Nanobody variants against a DksA C4-type domain-containing protein

The target, a DksA C4-type domain-containing protein: MSEPGILLTARALVLHDLAARGFDDAVTVSALEDAVAERQWWLDQWPDGAEHIAGLVAQDMQDRLTDSGVRWPRCTACDDLNDHELRIEPELGPDPHWVCERAGISVSRLGQLT

The starting nanobody: EVQLVESGGGLVQPGGSLTLSCAASGFTVSTYAVAWYRQAPGKKRELVAGILTDDVFLYMDSVKGRFTISRDNAKNSVYLQMNSLRAEDTAVYYCATGPGRRALHRILDGSDLLWGQGTLVTVSS

Computed backbone of the complex, before any changes:
């Protein structure tokens, strides 16, 4: 039985968190496929960066959604009335988390949003 | 004010070596990602090598095994040691940093970076 690839795992984690906030439509899934494909080239050029790919794909999707006027993932973890999004921390690392920068708290691991 | 100043460029024969320096002011190189890019005549600026974190280094395939990036915190400087130089390495070399949010993502994508003025490397017989 073959193991899932680095890119397949990154896709699954990010898709879970997109779906957790209702962003699982065909356009968004297609954008995720494109983001994953772009990181295939980076993985080929930078194999030592494999452990950072999932966090990078999540950030790629945040940028693509921001370009279309969408804030994802919205923070539901703090009492700040201003709408804001969570961010991936660390920016590079094998265990990226969604963090509320307003409150300075870790909300969940990437792939575990509720 | 934040500045990056490249130096060390020059004319070198194929197979030769050069060391480029990037002197930083207005920020501490030990706390920021720094990368080298190059731009050959008529081509897009391309990433060459980077120090992304204390432990994460990046080298593009075209320079792997020939170029080494390093940092000297006491001099607040980053260096690019270039060995086994080829004619296709001829370019203006720039160092860059990505301040603020998503700095590492910006370095990987080459967008919204703070650039130095560049130093010319010419590899010619």
């Amino acid at each position: 039985m073959s193991e899932p690839g680095i890119l397949l795992t990154a896709r699954a984690l990010v898709l879970h968190d997109l779906a957790a906030r209702g962003f699982d439509d065909a356009v968004t899934v297609s954008a995720l496929e494109d983001a994953v494909a772009e990181r295939q080239w980076w993985l080929d050029q930078w194999p030592d960066g494999a452990e950072h790919i999932a966090g990078l794909v999540a950030q790629d999707m945040q940028d693509r959604l921001t370009d279309s006027g969408v804030r994802w993932p919205r923070c539901t973890a703090c009492d700040d009335l201003n709408d804001h999004e969570l961010r991936i921390e660390p920016e590079l690392g094998p265990d990226p988390h969604w963090v509320c920068e307003r409150a300075g708290i870790s909300v969940s691991r990437l792939g575990q949003l509720t | 004010e934040v500045q990056l100043v490249e130096s060390g460029g020059g004319l070198v024969q194929p197979g030769g070596s050069l060391t480029l320096s990037c002197a930083a002011s207005g920020f501490t190189v030990s706390t920021y990602a720094v990368a080298w890019y190059r731009q050959a005549p008529g081509k897009k600026r391309e990433l060459v090598a980077g120090i992304l974190t204390d432990d994460v280094f990046l080298y593009m395939d075209s320079v792997k095994g020939r170029f080494t990036i390093s940092r000297d915190n006491a001099k607040n400087s980053v260096y690019l040691q270039m060995n086994s130089l080829r004619a296709e390495d001829t370019a203006v070399y720039y160092c860059a940093t990505g301040p603020g949010r998503r700095a590492l993502h910006r370095i990987l994508d080459g967008s919204d970076l703070l650039w130095g003025q560049g130093t010319l490397v010419t590899v010619s017989s």

The target site is mostly helical, with hydrophobic W41, W42 and L56, polar Q45, H52, Q59 and Q62, and charged R39, D48, D60 and D63. A strand adds R87, and loops add W46, E91, L92 and E101.

All structures and outcomes here are computed, not measured. Numbering is sequential along each chain. Edits are always to the nanobody, and each candidate is built on and compared with the baseline, the best design so far.

1. P99 lies in CDR3 of the starting design, which has no reliably modelled pose. Is P99→S expected to enhance or reduce affinity? Prediction: it greatly enhances it, and this becomes the baseline. S99 makes no lasting target contact, so the gain may come from freeing the loop of proline's backbone constraint.

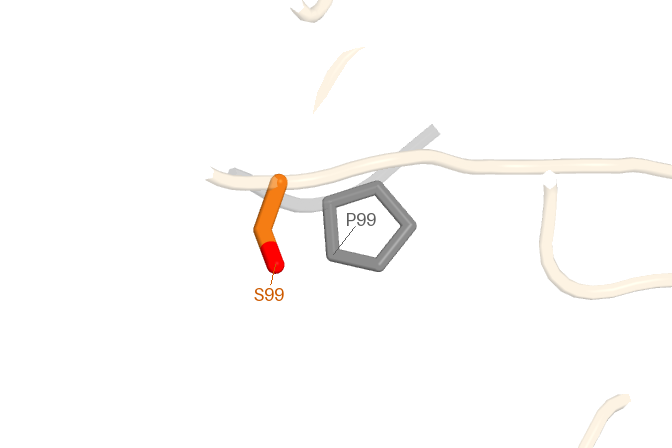
P99→S, with the old side chain gray and the new orange; target residues, blue in other close-ups, are too distant to appear. Dashes in these pictures mark polar contacts in a single prediction; the text counts only contacts that most of the models share.

2. In CDR2, L52 rests against target W46 and L92, and Y59 grazes Q45 and W46. In CDR3, R102 contacts target Q59 and Q62 and pairs with D63 and E85, while L104 meets E91 and L92. What does L52→V/Y59→H/R102→Y/L104→T do to binding? Prediction: it severely impairs it. Y102 and T104 find new hydrogen bonds, but V52 leaves target W46, H59 loses contact and the arginine's salt bridges vanish. These losses may outweigh the gains, though no edit can be singled out.

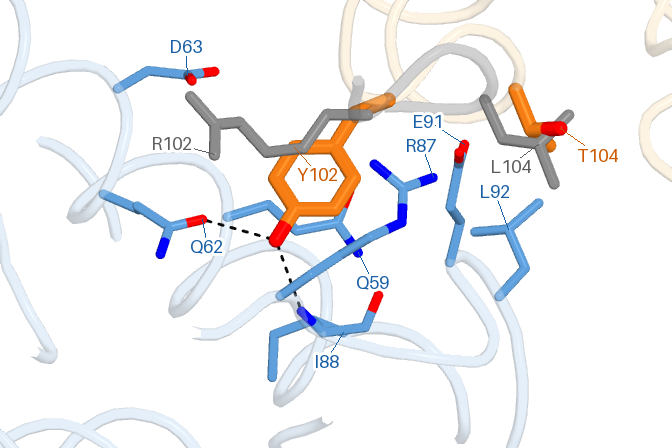
R102→Y/L104→T with target Q59, Q62, D63, E91 and L92.

3. Y59 grazes target Q45 and W46, and L108 in CDR3 sits against target W42 and L56. Can Y59→F/L108→G out-bind the baseline? Prediction: no, it falls far short. No dependable pose emerges. Glycine probably leaves a hydrophobic patch uncovered, although its effect is not isolated.

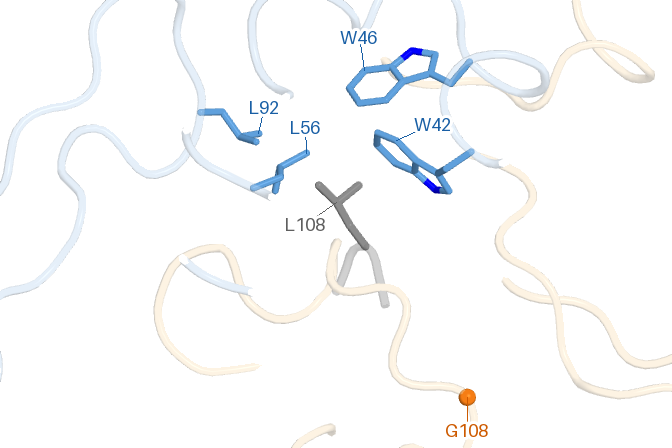
L108→G laid onto the baseline's pose, with target W42, W46, L56 and L92.

4. L108 covers target W42 and L56. Its neighbor D109 forms a salt bridge with target R39 but lies near acidic D60 and D63. Does L108→F/D109→R damage binding? Prediction: it does; binding suffers. F108 adds target W46, but R109 only brushes D63, and binder D61 loses its backbone hydrogen bond to target Q45. The charge reversal seems to sacrifice one salt bridge without supplying another.

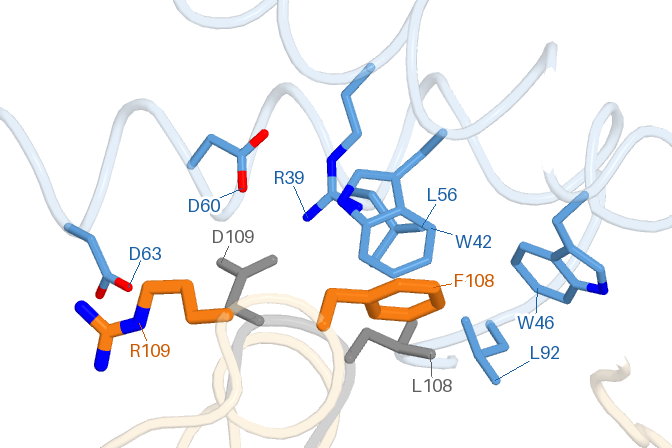
L108→F/D109→R with target R39, W42, W46, L56 and D63.

5. Y59 lightly touches target Q45 and W46. H105 in CDR3 hydrogen-bonds to target R39, D60 and D63 and lies against L56 and Q59. Is Y59→S/H105→S the better binder? Prediction: no, it is far worse. S59 only skims target W46, and S105 only L56 and E91. Serine is probably too short to sustain the histidine's polar network.

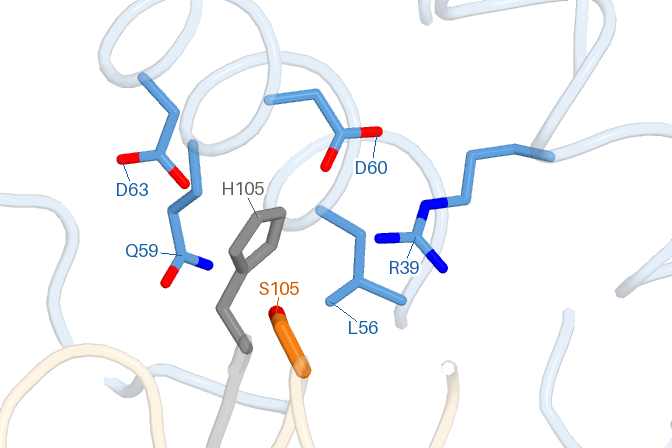
H105→S with target R39, L56, Q59, D60 and D63.

6. V34 in CDR1 makes no persistent target contact. Is V34→A expected to enhance or reduce affinity? Prediction: it sharply reduces it. A34 also stays off the target, so the contacts do not explain this. Valine may support the nanobody's own fold beneath its loops.

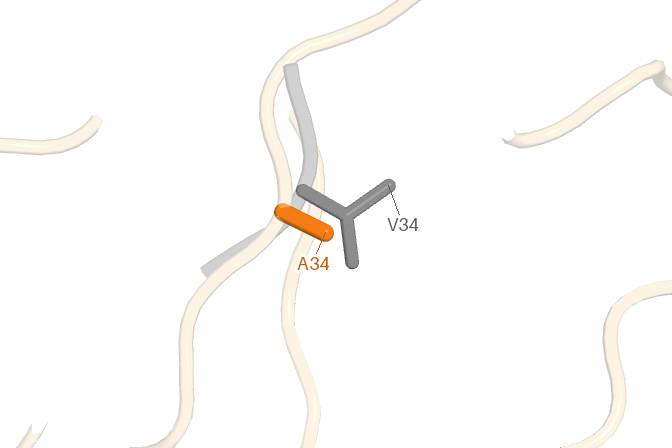
V34→A, with no target residue close enough to draw.

7. L52 nestles against target W46 and L92. What does L52→W do to binding? Prediction: it badly impairs it. The candidate cannot be placed with confidence, which suggests that an indole ring is too bulky for the space leucine fills.

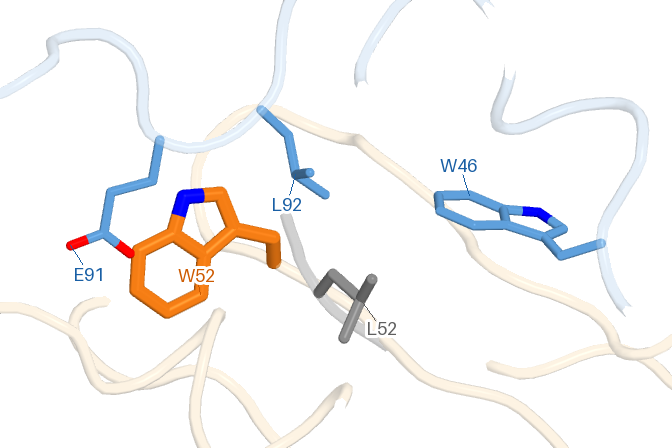
L52→W with target W46, E91 and L92.

8. R102 forms salt bridges with target D63 and E85, and H105 hydrogen-bonds to target R39, D60 and D63. Can R102→Y/H105→F out-bind the baseline? Prediction: yes, it can, and both edits carry forward. Y102 spreads across target Q59, Q62, R87, I88 and E91, with hydrogen bonds to Q62, I88 and E91. F105 lies against target L56, Q59 and D60, and binder R106 takes up a salt bridge with D63. Broader packing plausibly repays the lost polar bonds, with credit going to the pair.

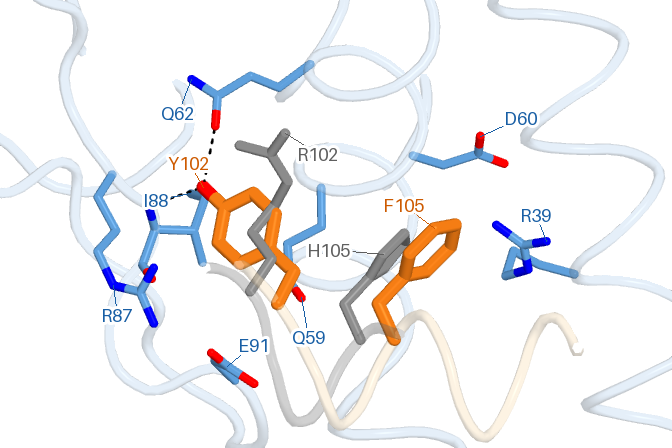
R102→Y/H105→F with target Q59, D60, Q62, R87, I88 and E91.

9. Y59 now grazes only target Q45, while Y102 spans target Q59, Q62, R87, I88 and E91. Does Y59→F/Y102→R damage binding? Prediction: it does; binding suffers greatly. F59 keeps the light contact. R102 regains target D63 but gives up Q62, R87, I88 and E91, and binder F105 slips off target L56. Phenylalanine at 105 may depend on tyrosine at 102.

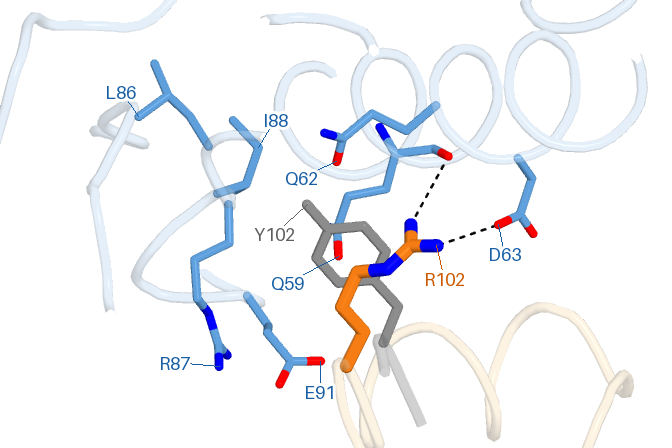
Y102→R with target Q59, Q62, D63, R87, I88 and E91.

10. Y102 links target Q59 and Q62 with the stretch around R87, and L108 touches target W42, W46 and L56. Is Y102→R/L108→F the better binder? Prediction: no, it is much worse. There is no reliable pose to interpret, but lost tyrosine packing and crowding at 108 could both contribute.

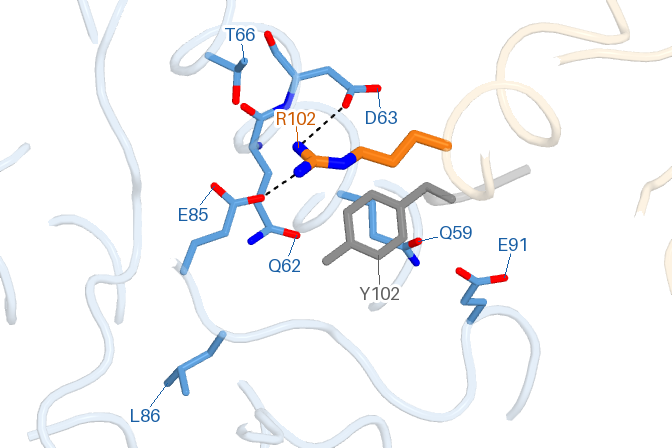
Y102→R with target Q59, Q62, D63, E85 and E91.

11. Y59 skims target Q45, and G98 in CDR3 has no lasting contact. Y102 covers target Q59, Q62, R87, I88 and E91, and F105 meets L56, Q59 and D60. Is Y59→F/G98→T/Y102→R/F105→H expected to enhance or reduce affinity? Prediction: it enhances it, and this becomes the baseline. R102 bonds with target Q62, D63 and E91, H105 with D60, and binder D61 again with Q45. F59 touches the target only lightly, and T98 has no steady partner. Since 102 and 105 simply revert, the advantage over candidate 1 lies in Y59→F/G98→T, perhaps through threonine restraining the loop.

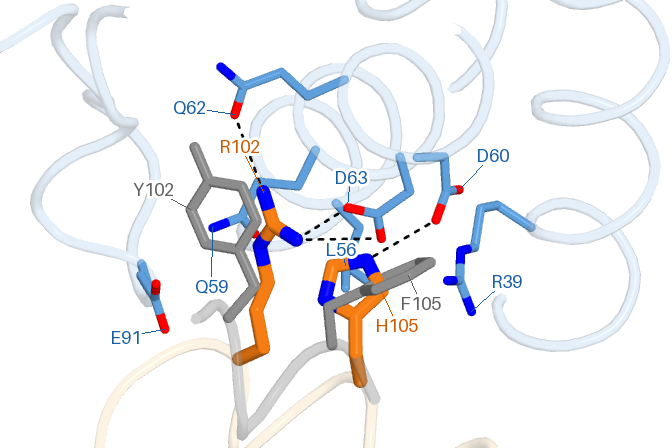
Y102→R/F105→H with target L56, Q59, D60, Q62, D63 and E91.

12. L58 in CDR2 leans on target W46. In CDR3, G100 grazes target E91, L104 fits against W46, L56 and L92, and D109 now lacks a steady partner. What does L58→Y/G100→T/L104→N/D109→N do to binding? Prediction: it strongly impairs it. Y58 keeps target W46 and T100 loses contact. N104 hydrogen-bonds to target E91, and N109 to R39 and D60. However, N104 leaves target W46 and L56, and binder L52 and M60 lose packing. The new polar bonds apparently cannot replace hydrophobic burial.

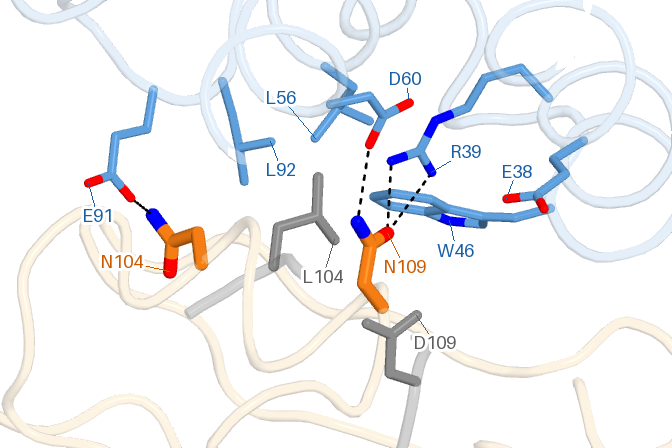
L104→N/D109→N with target R39, W46, L56, D60, E91 and L92.

13. H105 rests on target L56 and Q59 and hydrogen-bonds to D60. Can H105→M out-bind the baseline? Prediction: no, it falls far short. No trustworthy pose remains. Flexible methionine offers neither a flat ring nor a side-chain hydrogen-bond donor, which may explain the drop.

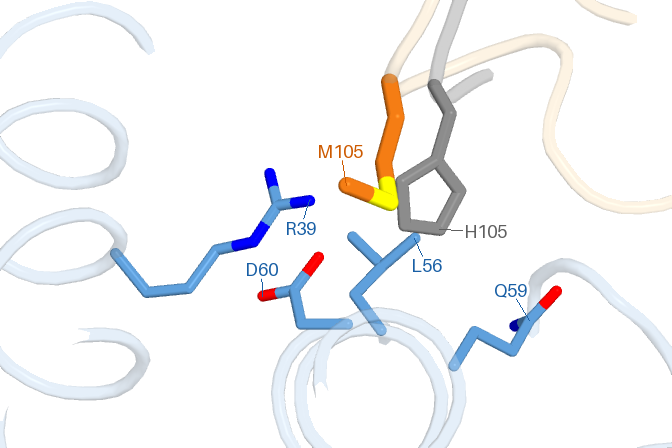
H105→M with target R39, L56, Q59 and D60.

14. R102 lies along target Q59, hydrogen-bonds to Q62 and E91, and pairs with D63. Does R102→N damage binding? Prediction: it does, severely. The modelled placement becomes uncertain. Short, neutral asparagine probably matches neither arginine's reach and charge nor tyrosine's broad surface.

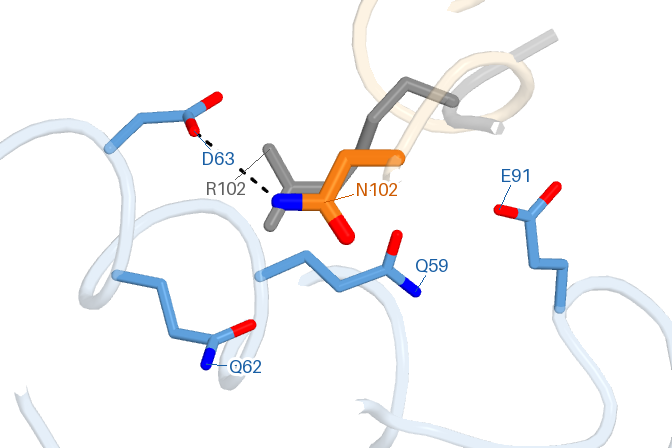
R102→N with target Q59, Q62, D63 and E91.

15. L58 contacts target W46, and F59 brushes Q45 and W46. R101 in CDR3 lies against target R87 despite their like charges, and H105 engages L56, Q59 and D60. Is L58→F/F59→I/R101→T/H105→W the better binder? Prediction: no, it is far worse. Tryptophan may overfill position 105, but with four edits and no credible pose the cause stays open.

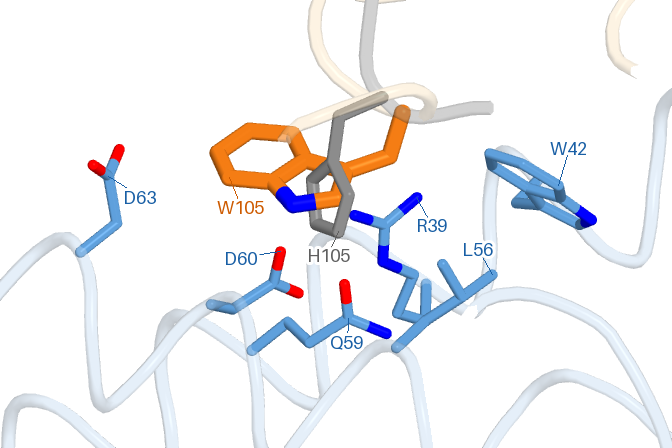
H105→W with target R39, W42, L56, Q59, D60 and D63.

16. H105 combines a hydrogen bond to target D60 with packing against L56 and Q59. Is H105→N expected to enhance or reduce affinity? Prediction: it greatly reduces it. N105 retains target D60 and Q59 and bonds to the L56 backbone, but no longer packs against L56. Binder L104 also loses target W46 and L56. Hydrogen bonding alone seems insufficient, and the ring may help seat the neighboring leucine.

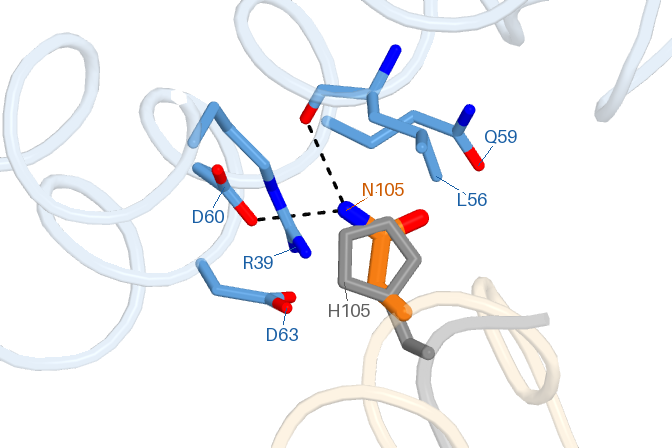
H105→N with target R39, L56, Q59, D60 and D63.

17. F59 skims target Q45 and W46, H105 holds L56, Q59 and D60, L108 covers W42 and L56, and D109 has no stable contact. What does F59→Y/H105→R/L108→F/D109→Y do to binding? Prediction: it heavily impairs it. No convincing pose results. Three larger side chains may crowd CDR3, but their effects cannot be separated.

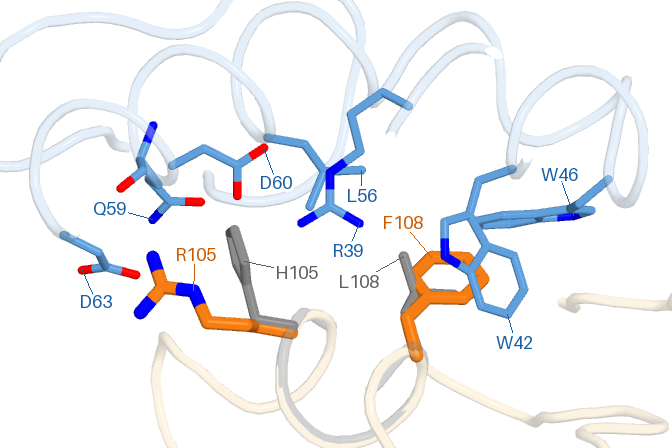
H105→R/L108→F laid onto the baseline's pose, with target W42, W46, L56, Q59 and D60.

18. L108 sits against target W42 and L56. Can L108→V out-bind the baseline? Prediction: no, it falls far short. The candidate has no dependable pose. Valine is hydrophobic too, but it is shorter and branches nearer the backbone, so it may miss the patch or distort the loop.

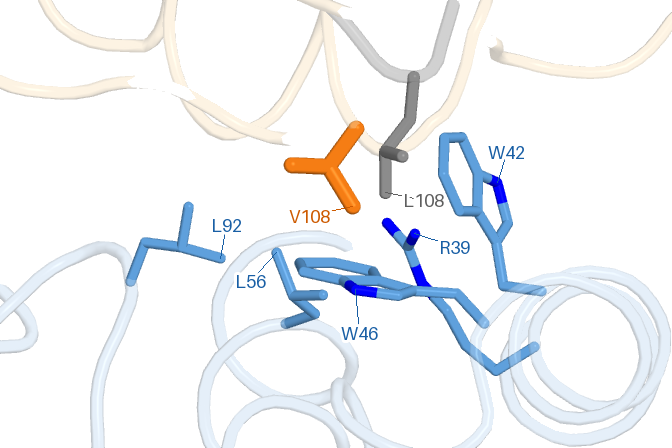
L108→V with target R39, W42, W46, L56 and L92.

19. L104 contacts target W46, L56 and L92, and H105 contacts L56, Q59 and D60. Does L104→I/H105→R damage binding? Prediction: it does; binding suffers greatly. I104 meets only target E91 and L92. R105 gains a salt bridge with target D63 but loses L56 and D60, while binder R102 lets go of target Q59, Q62 and E91. Together the edits appear to unseat this stretch of CDR3.

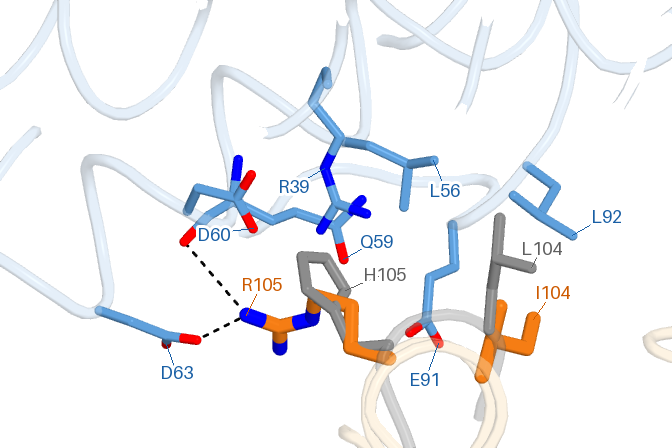
L104→I/H105→R with target L56, Q59, D60, D63, E91 and L92.

The best design in the series is candidate 11, which differs from the start by Y59→F/G98→T/P99→S and is predicted to bind far better.

Its sequence: EVQLVESGGGLVQPGGSLTLSCAASGFTVSTYAVAWYRQAPGKKRELVAGILTDDVFLFMDSVKGRFTISRDNAKNSVYLQMNSLRAEDTAVYYCATTSGRRALHRILDGSDLLWGQGTLVTVSS

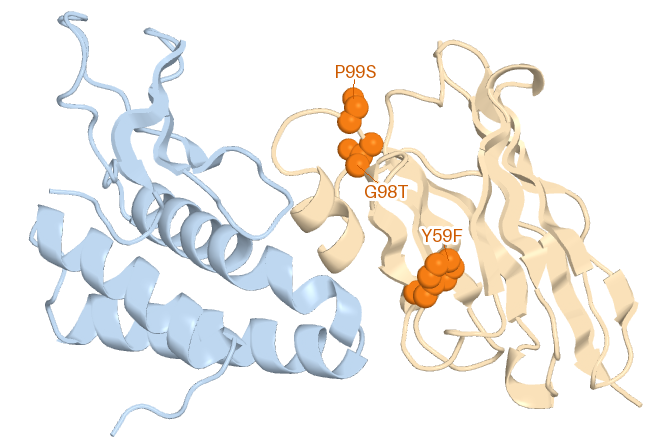
The whole final complex, with the target pale blue, the binder pale orange and side chains that differ from the start as orange spheres.

The predictions favor closely fitted hydrophobic cover over target W42, W46, L56 and L92. In the confidently modelled final complex, binder L52, L104 and L108 supply it, helped by V56, L58 and framework L47 and M60. The framework also contributes a backbone hydrogen bond from D61 to target Q45 and a salt bridge from K64 to target D48.

Against target Q59, D60, Q62 and D63, the predictions favor a long side chain that can hydrogen-bond at binder position 102 and a compact ring at 105. Arginine with histidine serves in the best design, and tyrosine with phenylalanine is an alternative supported only as a pair. Binder residues with little or no target contact matter too: V34, S99 and the combination of F59 with T98 are all favored.

The predictions argue against proline at binder position 99, shortening 34, 102 or 108, tryptophan at 52, and giving up the ring at 105. They also disfavor candidates that gain hydrogen bonds or a salt bridge while position 104 loses its hold on target W46 and L56.